Q: How does an antibody grip a surface where exposed strands mix acidic and basic side chains with greasy ones, beside a loop bearing phenylalanine and proline? That is the problem at this site on a PEGA domain-containing protein from Myxococcota.

The target is: MPAPRPLQLASLRLFALLFALLPTACEVESAFARRAYLQMQIEPEHARVEIDERPSVSARLIREEPVELSVGKHVVTIRAEGYFPHDLLLDLPSGLTKVEVKLRELPP

The starting antibody Fv is: VH: EVQLQQSGPELVKPGASVKISCKASGYTFTDHFMNWVKQSHGKNLEWIGLIYPESGATRYNQKFKGKATLTVDKSSRTAYMELLSLTSEDSAVYYCARSRSNLNTPDVWGAGTTVTVSS VL: DIQMTQTTSSLSASLGDRVTISCRASQDIDDKLHWYQQKPDGTVNLLIFYTDWLQSGVPSRFSGSGSGTDYSLTISNLEQEDIATYFCQQGKDLPLTFGGGTKLEIK

A model of the two together, with the target as the first chain:
Amino acid sequence: MPAPRPLQLASLRLFALLFALLPTACEVESAFARRAYLQMQIEPEHARVEIDERPSVSARLIREEPVELSVGKHVVTIRAEGYFPHDLLLDLPSGLTKVEVKLRELPP
Amino acid sequence: EVQLQQSGPELVKPGASVKISCKASGYTFTDHFMNWVKQSHGKNLEWIGLIYPESGATRYNQKFKGKATLTVDKSSRTAYMELLSLTSEDSAVYYCARSRSNLNTPDVWGAGTTVTVSS
Amino acid sequence: DIQMTQTTSSLSASLGDRVTISCRASQDIDDKLHWYQQKPDGTVNLLIFYTDWLQSGVPSRFSGSGSGTDYSLTISNLEQEDIATYFCQQGKDLPLTFGGGTKLEIK
Repeated sequence: MPAPRPLQLASLRLFALLFALLPTACEVESAFARRAYLQMQIEPEHARVEIDERPSVSARLIREEPVELSVGKHVVTIRAEGYFPHDLLLDLPSGLTKVEVKLRELPP
Repeated sequence: EVQLQQSGPELVKPGASVKISCKASGYTFTDHFMNWVKQSHGKNLEWIGLIYPESGATRYNQKFKGKATLTVDKSSRTAYMELLSLTSEDSAVYYCARSRSNLNTPDVWGAGTTVTVSS
Repeated sequence: DIQMTQTTSSLSASLGDRVTISCRASQDIDDKLHWYQQKPDGTVNLLIFYTDWLQSGVPSRFSGSGSGTDYSLTISNLEQEDIATYFCQQGKDLPLTFGGGTKLEIK
């Protein structure tokens, strides 16, 4: 992206190109306002989390890094060997949501 | 694609027993509860019970204790229901349906097995 | 046991209509109310779970509402394929229990 010293040519074309490709401030704000982030603390730590029809992710990953989702309804299924699976029905607002889940162990 | 394939229709005499099957495909059989539901005369739906295939644990509607026995074969991904001491009141269509454990929501149903008890 | 009541046993409507089917529980079921469609050939499909959550693959013209003891299924813009019997089911407590069904016919 950094152009060498011919600033005159780069600045004129960059102004026209950047102006045409940049979203408006309203479009940028709308995009951020419509995003949700989900962070989960799950016991046991070896659990896997499936959100809607996405591939599952580890409980460790979603504990450390929130997952970006659309605002609104999401079905979250949590599974771990030795435990009953658990479904959460989340209606996410914009911004960060933190959830704690402890799975129920299978009887011996 | 998730499917539950039920065994074919049964015509049986009063006092006999019948065992009907429900073979699962397209999902991990041990991850979901399996329910059994009776439909009498195309109308009333009655929950018979459920089995958790991972452990073999069961829960029965009190009305069907002593009438129905639920089992699974994990290796063939098949759930079974045995009905004992059949009477004409047992003539019905019987469905298997899997569900999620904490929502009690049968979400995929078999096509049903018709049991006809006649003298 | 929790009793589920669908007072309307049958309903007749025209293509394109909006219909509402009611279901009442004998006690508060904490929104754990599910709706099923049983086609004339006996095929049973989950439509709505947990009051107003649409099952994957179900058309958006189906919707649910309610709380406490009173719940409804709404079908907008009726289509020929909507000829079926509709059942509610509570998932609050075992034994699971169903409403008596509402048979929908299209004139």

A: It has to match charge, shape and hydrogen bonding together. Every structure and binding outcome here is a computer prediction, not a measurement. Numbering runs sequentially along each chain. Antibody residues are labelled heavy or light, and all others are the target's.

Q: The first round changes heavy serine 101 to tyrosine and light tryptophan 53 to threonine. What happens?

A: The serine hydrogen-bonds to the target's Pro85 backbone, and the tryptophan covers Lys73, His74, Val75, Leu89 and Leu90. The variant is expected to be a far weaker binder than the parent, meaning the best design so far. No reliable pose emerges, but threonine probably cannot replace so broad a ring.

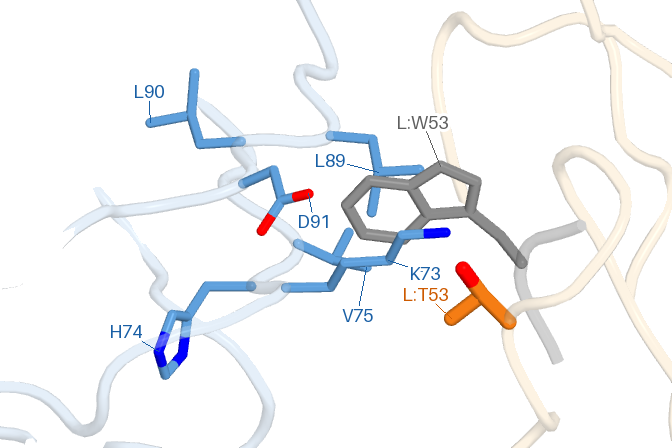
Light tryptophan 53 to threonine near Lys73, Val75 and Leu89, with the old side chain gray, the new orange and target residues blue. Throughout, dashed lines are the polar contacts of just the one model drawn; the discussion ignores those that don't recur across predictions.

Q: What about heavy phenylalanine 33 to alanine with heavy arginine 100 to glutamine?

A: The ring touches Phe84, and the arginine forms a salt bridge with Asp87. The pair is predicted to be damaging. The binding geometry is uncertain, though losing either the ring or the charge could be responsible.

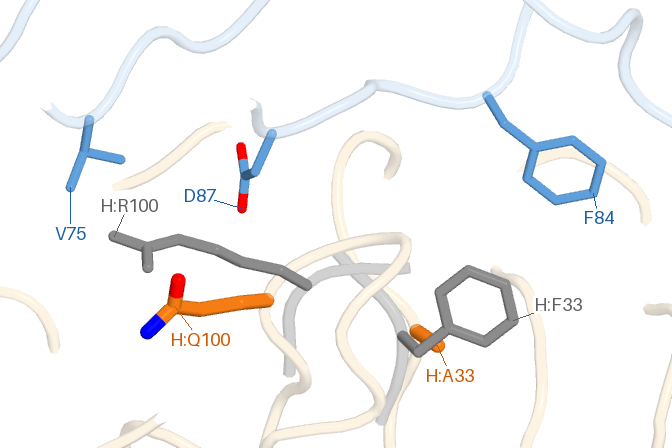
Heavy arginine 100 to glutamine and phenylalanine 33 to alanine, with target Val75, Phe84 and Asp87.

Q: And heavy tyrosine 52 to methionine with heavy serine 101 to leucine?

A: The tyrosine lies against Phe84, Pro85 and Leu106, while the serine bonds to Pro85. This variant underperforms in silico and has no dependable pose. Methionine may fit less well than a flat ring, or leucine may crowd the target.

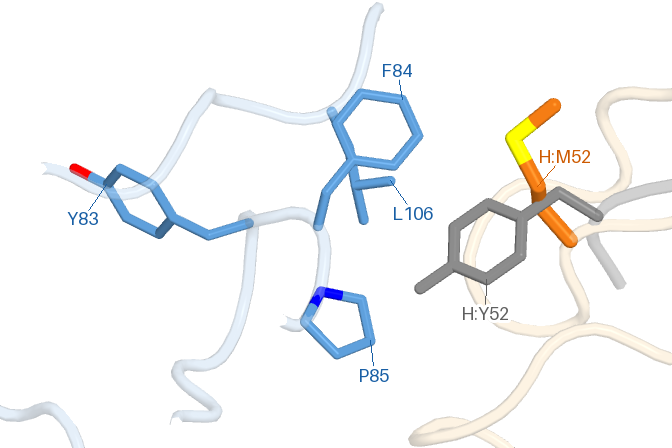
Heavy tyrosine 52 to methionine, beside target Phe84, Pro85 and Leu106.

Q: How do heavy asparagine 102 to leucine and light aspartate 52 to tyrosine fare?

A: The asparagine contacts His86 and bonds to the Asp87 backbone; the aspartate pairs with Lys73. By the model, binding is far less likely. The new contacts are unresolved, but leucine's side chain cannot hydrogen-bond and tyrosine has no charge, so both are suspects.

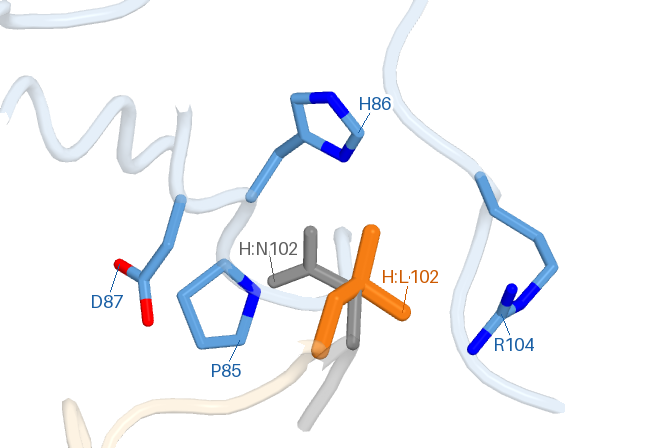
Heavy asparagine 102 to leucine, near target Pro85, His86 and Asp87.

Q: What comes of heavy serine 101 to glycine with heavy asparagine 102 to aspartate?

A: These CDR-H3 residues bond to the backbone at Pro85 and Asp87, respectively. The modelled interaction gets much stronger, and this becomes the parent. Both new residues use their backbones to bond to Asp87, and heavy Asp102 hydrogen-bonds to His86, despite lying near Asp87's like charge. The pose shifts: heavy Arg98 gains a salt bridge to Glu53, while heavy Asp31 loses one to Arg79 and two rings leave Phe84. Glycine may let the loop settle along the strand, though neither mutation is tested alone.

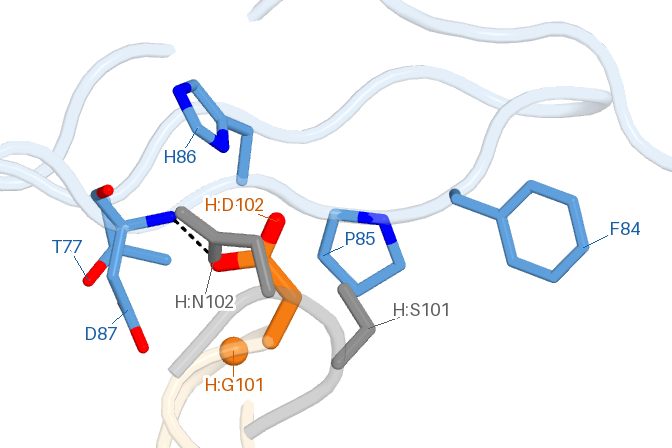
Heavy asparagine 102 to aspartate and serine 101 to glycine, with target Pro85, His86 and Asp87.

Q: From that parent, what about heavy leucine 103 to phenylalanine and light aspartate 52 to glutamate?

A: The leucine rests on Asp87 and Leu89, while the aspartate now only grazes Lys73. The variant greatly underperforms in silico. Glutamate still just brushes Lys73, phenylalanine finds no lasting contact, and the bridge from heavy Arg98 disappears. The ring may fit poorly where leucine sat.

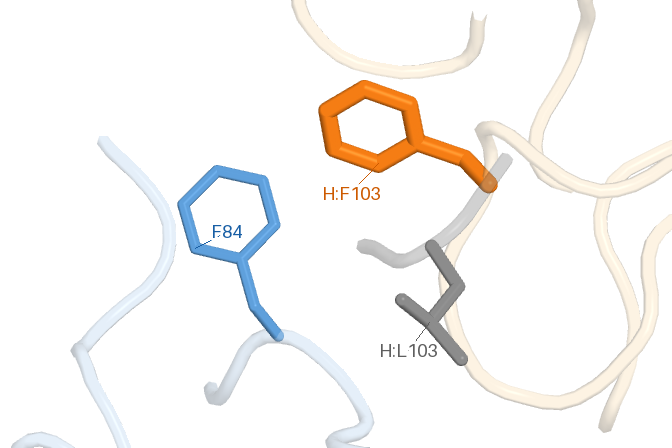
Heavy leucine 103 to phenylalanine with target Phe84, the old binder overlaid on the new pose.

Q: And heavy arginine 100 to tyrosine with light tryptophan 53 to serine?

A: The arginine now bridges to Glu50 and Glu53 and bonds to Thr77. The tryptophan covers Lys73, Leu89 and Leu90. A much weaker binder is expected, with no trustworthy pose. Losing both charge pairing and a broad nonpolar surface is a plausible cause.

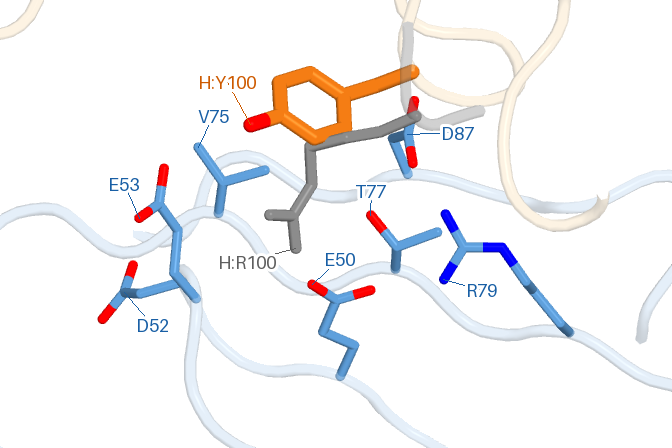
Heavy arginine 100 to tyrosine, among target Glu50, Glu53 and Thr77.

Q: What follows from heavy glycine 101 to threonine and light tryptophan 53 to glutamate?

A: The glycine's backbone bonds to Asp87, and the tryptophan spans Lys73 and the two leucines. The change is predicted to be very damaging. No clear pose results; threonine may crowd the strand, and a carboxylate probably suits those leucines poorly.

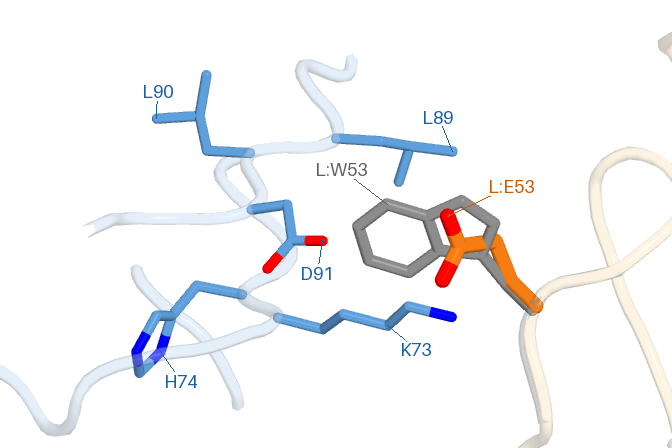
Light tryptophan 53 to glutamate, overlaid on the earlier pose near target Lys73, Leu89 and Leu90.

Q: How about heavy arginine 100 to methionine with heavy aspartate 102 to proline?

A: The arginine pairs with Glu50 and Glu53, and the aspartate bonds to His86 and Asp87. The model finds binding far less likely and cannot place the antibody reliably. Methionine lacks the charge and proline the backbone NH, either of which could matter.

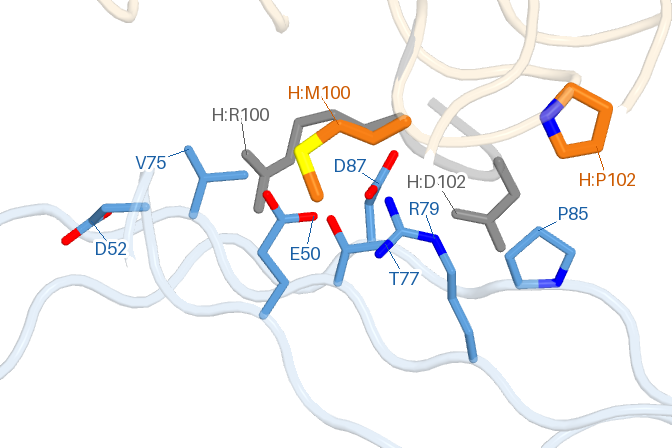
Heavy arginine 100 to methionine and aspartate 102 to proline, overlaid on the earlier pose with target Glu50, Thr77 and Asp87.

Q: What if a round changes heavy aspartate 102 to asparagine and light threonine 51 to alanine?

A: The aspartate engages His86 and Asp87; the threonine has no stable target contact. The modelled interaction gets much weaker. Asparagine keeps the Asp87 bonds but loses His86, and heavy Arg100 ends up near the similarly charged Arg79. This suggests that His86 prefers a carboxylate, although the threonine might support its own loop.

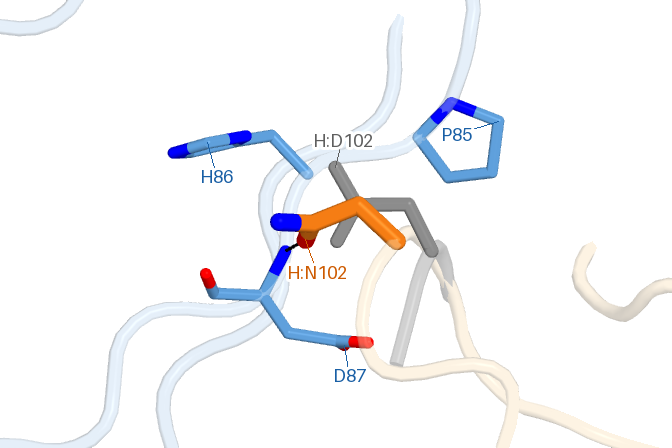
Heavy aspartate 102 to asparagine, beside target Pro85, His86 and Asp87.

Q: And heavy tyrosine 52 to phenylalanine with heavy asparagine 104 to proline?

A: In this parent, the tyrosine only skims Arg79, and the asparagine skims Asp87. The pair is predicted to be advantageous, and both carry forward. Phenylalanine settles against Phe84, Pro85 and Leu106, and heavy Phe33 regains Phe84, though heavy Arg98 loses its bridge. Proline makes no lasting contact. Better nonpolar packing, a stiffer CDR-H3 or both may explain the gain.

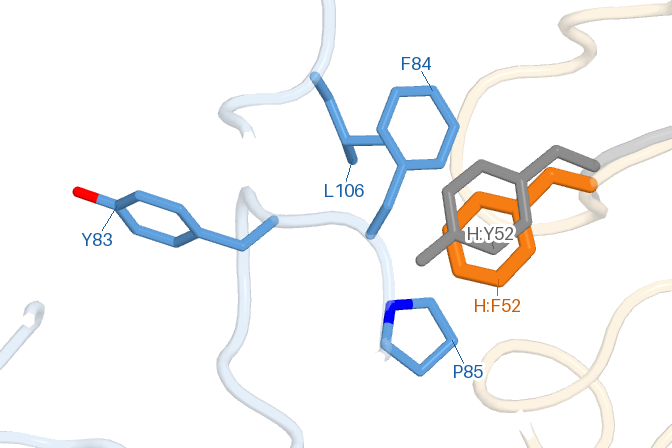
Heavy tyrosine 52 to phenylalanine near target Phe84, Pro85 and Leu106, the old binder overlaid on the new pose.

Q: What do heavy glutamate 54 to glycine and light glutamine 55 to arginine do?

A: The glutamate bonds to the Gly82 backbone and touches Leu106, while the glutamine has no regular partner on the target. The mutations are predicted to be tolerated, with essentially no change, so the parent stays. Neither new residue holds the target, but heavy Arg100 gains a bond to the Glu50 backbone. The glutamate's contacts seem dispensable or compensated.

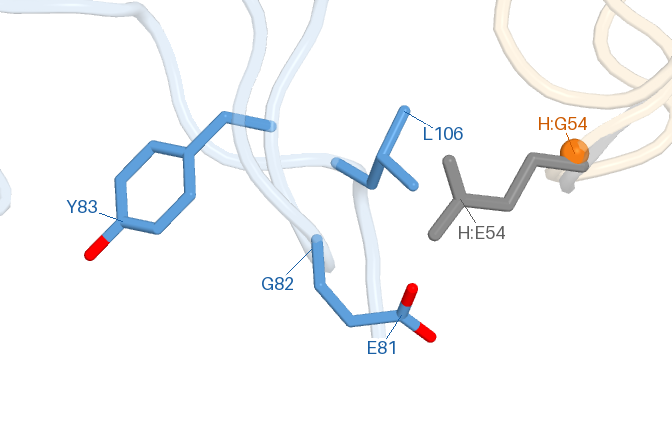
Heavy glutamate 54 to glycine, near target Glu81, Gly82 and Leu106.

Q: And heavy serine 55 to glycine with light serine 56 to histidine?

A: The heavy serine touches Leu106, and the light one touches Glu53. This variant outperforms the parent in silico and replaces it. Histidine stays against Glu53, glycine gives up Leu106, and heavy Ala57 now meets Phe84. Glycine may let CDR-H2 adjust, but the contacts do not clearly explain the gain.

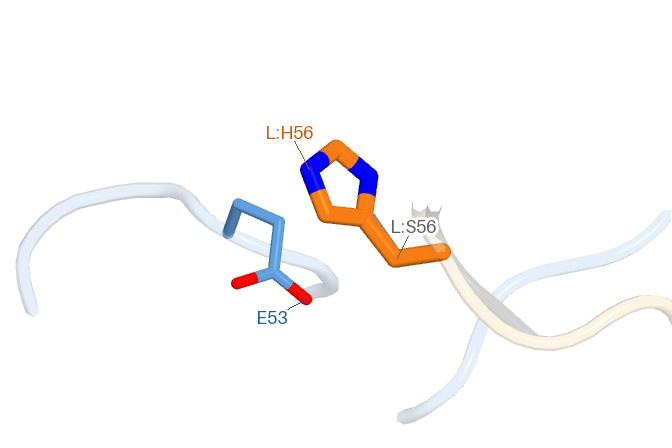
Light serine 56 to histidine, beside target Glu53.

Q: What about light phenylalanine 49 to proline and light tyrosine 50 to leucine?

A: Both rings lean on Leu89, and the phenylalanine, a framework residue, also meets Val75. The variant is expected to bind far more weakly, and its placement is uncertain. Removing the rings probably uncovers this nonpolar patch, and proline may distort the entry to CDR-L2.

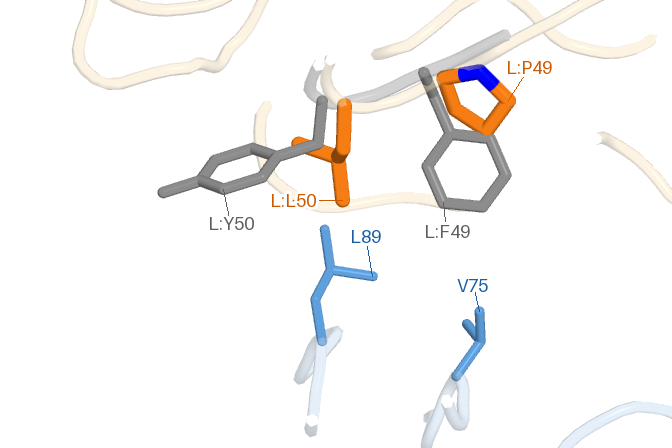
Light tyrosine 50 to leucine and phenylalanine 49 to proline, overlaid on the earlier pose with target Val75 and Leu89.

Q: How do heavy phenylalanine 33 to leucine and heavy phenylalanine 52 to isoleucine compare?

A: Both rings contact Phe84 and Pro85, and heavy Phe52 also reaches Leu106. The modelled interaction weakens sharply. Leucine keeps only Pro85, isoleucine keeps only Phe84, and neighbouring contacts rearrange. Being greasy seems insufficient here without the reach of aromatic rings.

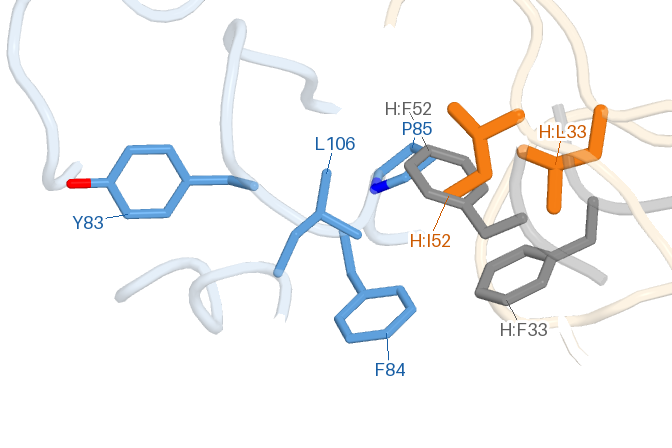
Heavy phenylalanine 52 to isoleucine and phenylalanine 33 to leucine, with target Phe84, Pro85 and Leu106.

Q: And heavy phenylalanine 52 to tyrosine with light aspartate 52 to glycine?

A: The ring sits on Phe84, Pro85 and Leu106. The aspartate holds Lys73 by a salt bridge and a backbone hydrogen bond. The pair is predicted to be highly damaging. Tyrosine keeps the same partners, while glycine keeps only the backbone bond. The lost bridge is a likely cause, though a cost from the added hydroxyl cannot be excluded.

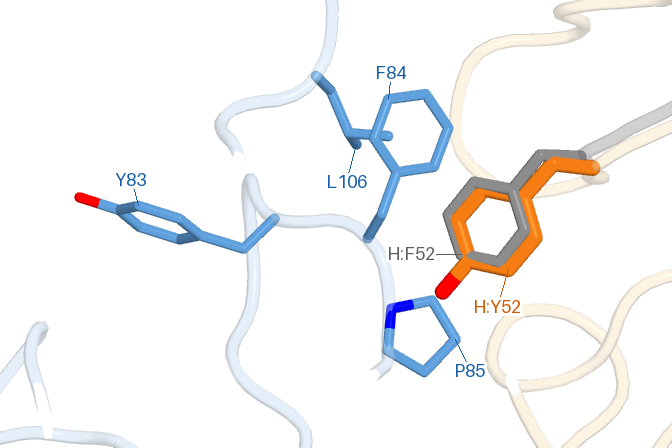
Heavy phenylalanine 52 to tyrosine, beside target Phe84, Pro85 and Leu106.

Q: What happens with heavy glycine 101 to alanine and heavy leucine 103 to proline?

A: Both bond to Asp87 through their backbones, and the leucine also touches Leu89. By the model, this variant is much less likely to bind, and no pose is convincing. Proline may disrupt the backbone bonding, and even alanine's methyl group may lack room.

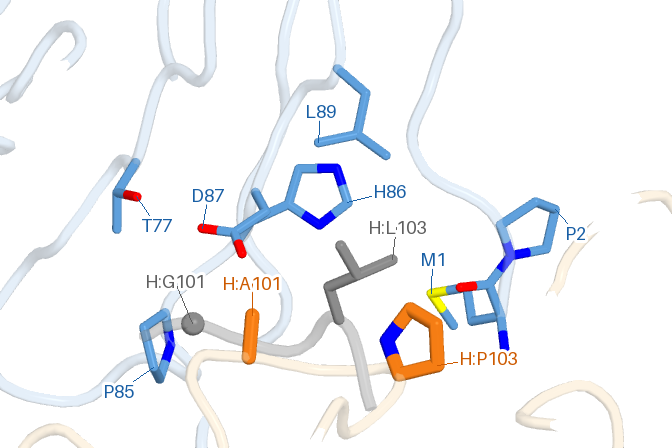
Heavy glycine 101 to alanine and leucine 103 to proline, near target His86, Asp87 and Leu89.

Q: And heavy glutamate 54 to methionine with heavy glycine 101 to methionine?

A: The glutamate contacts Gly82 and Leu106 near the like-charged Glu81, and the glycine bonds to Asp87. The variant underperforms by a wide margin in silico, with no settled pose. Since an earlier round tolerates losing that glutamate, bulk at heavy 101 is the likelier cause.

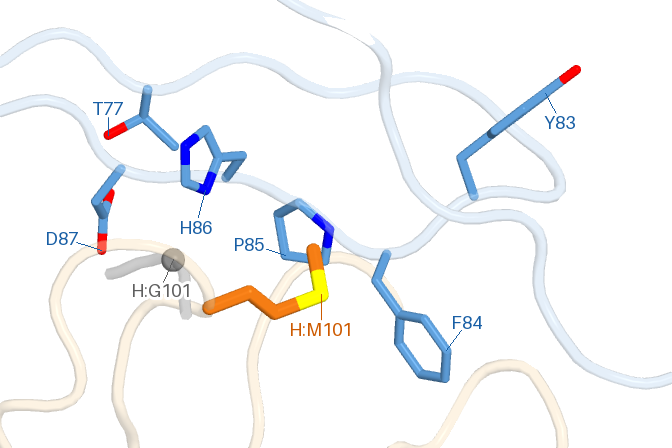
Heavy glycine 101 to methionine, overlaid on the earlier pose near target Thr77, Pro85 and Asp87.

Q: Which design comes out best?

A: The current parent, which is expected to be a far stronger binder than the start and has a confidently modelled interface. It carries heavy Phe52, Gly55, Gly101, Asp102 and Pro104, plus light His56.

Its sequence is: VH: EVQLQQSGPELVKPGASVKISCKASGYTFTDHFMNWVKQSHGKNLEWIGLIFPEGGATRYNQKFKGKATLTVDKSSRTAYMELLSLTSEDSAVYYCARSRGDLPTPDVWGAGTTVTVSS VL: DIQMTQTTSSLSASLGDRVTISCRASQDIDDKLHWYQQKPDGTVNLLIFYTDWLQHGVPSRFSGSGSGTDYSLTISNLEQEDIATYFCQQGKDLPLTFGGGTKLEIK

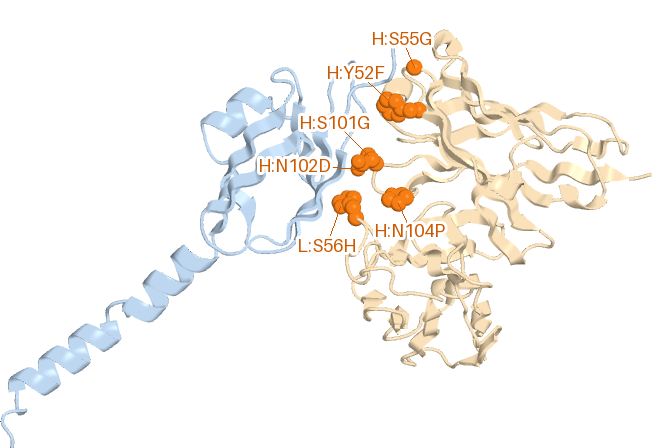
The whole final complex, with the target pale blue, the binder pale orange and side chains that differ from the start as orange spheres.

Q: So what does this target want from a binder?

A: The predictions favor a CDR-H3 whose backbone bonds to Asp87, with glycine at heavy 101, aspartate at heavy 102 facing His86, and leucine at heavy 103 against Leu89. Heavy Arg100 supplies a positive charge for Glu50 and Glu53.

They also favor aromatic rings on both flanks: heavy Phe33 and Phe52 on the target's Phe84 and Pro85, and light Phe49, Tyr50 and Trp53 around its Leu89. Light Asp52 adds a negative charge for Lys73.

Because the mutations come in pairs, individual roles remain inferences. The pattern argues against adding a side chain at heavy 101, putting proline at heavy 102 or 103, neutralizing the paired charges, or trading those rings for smaller side chains.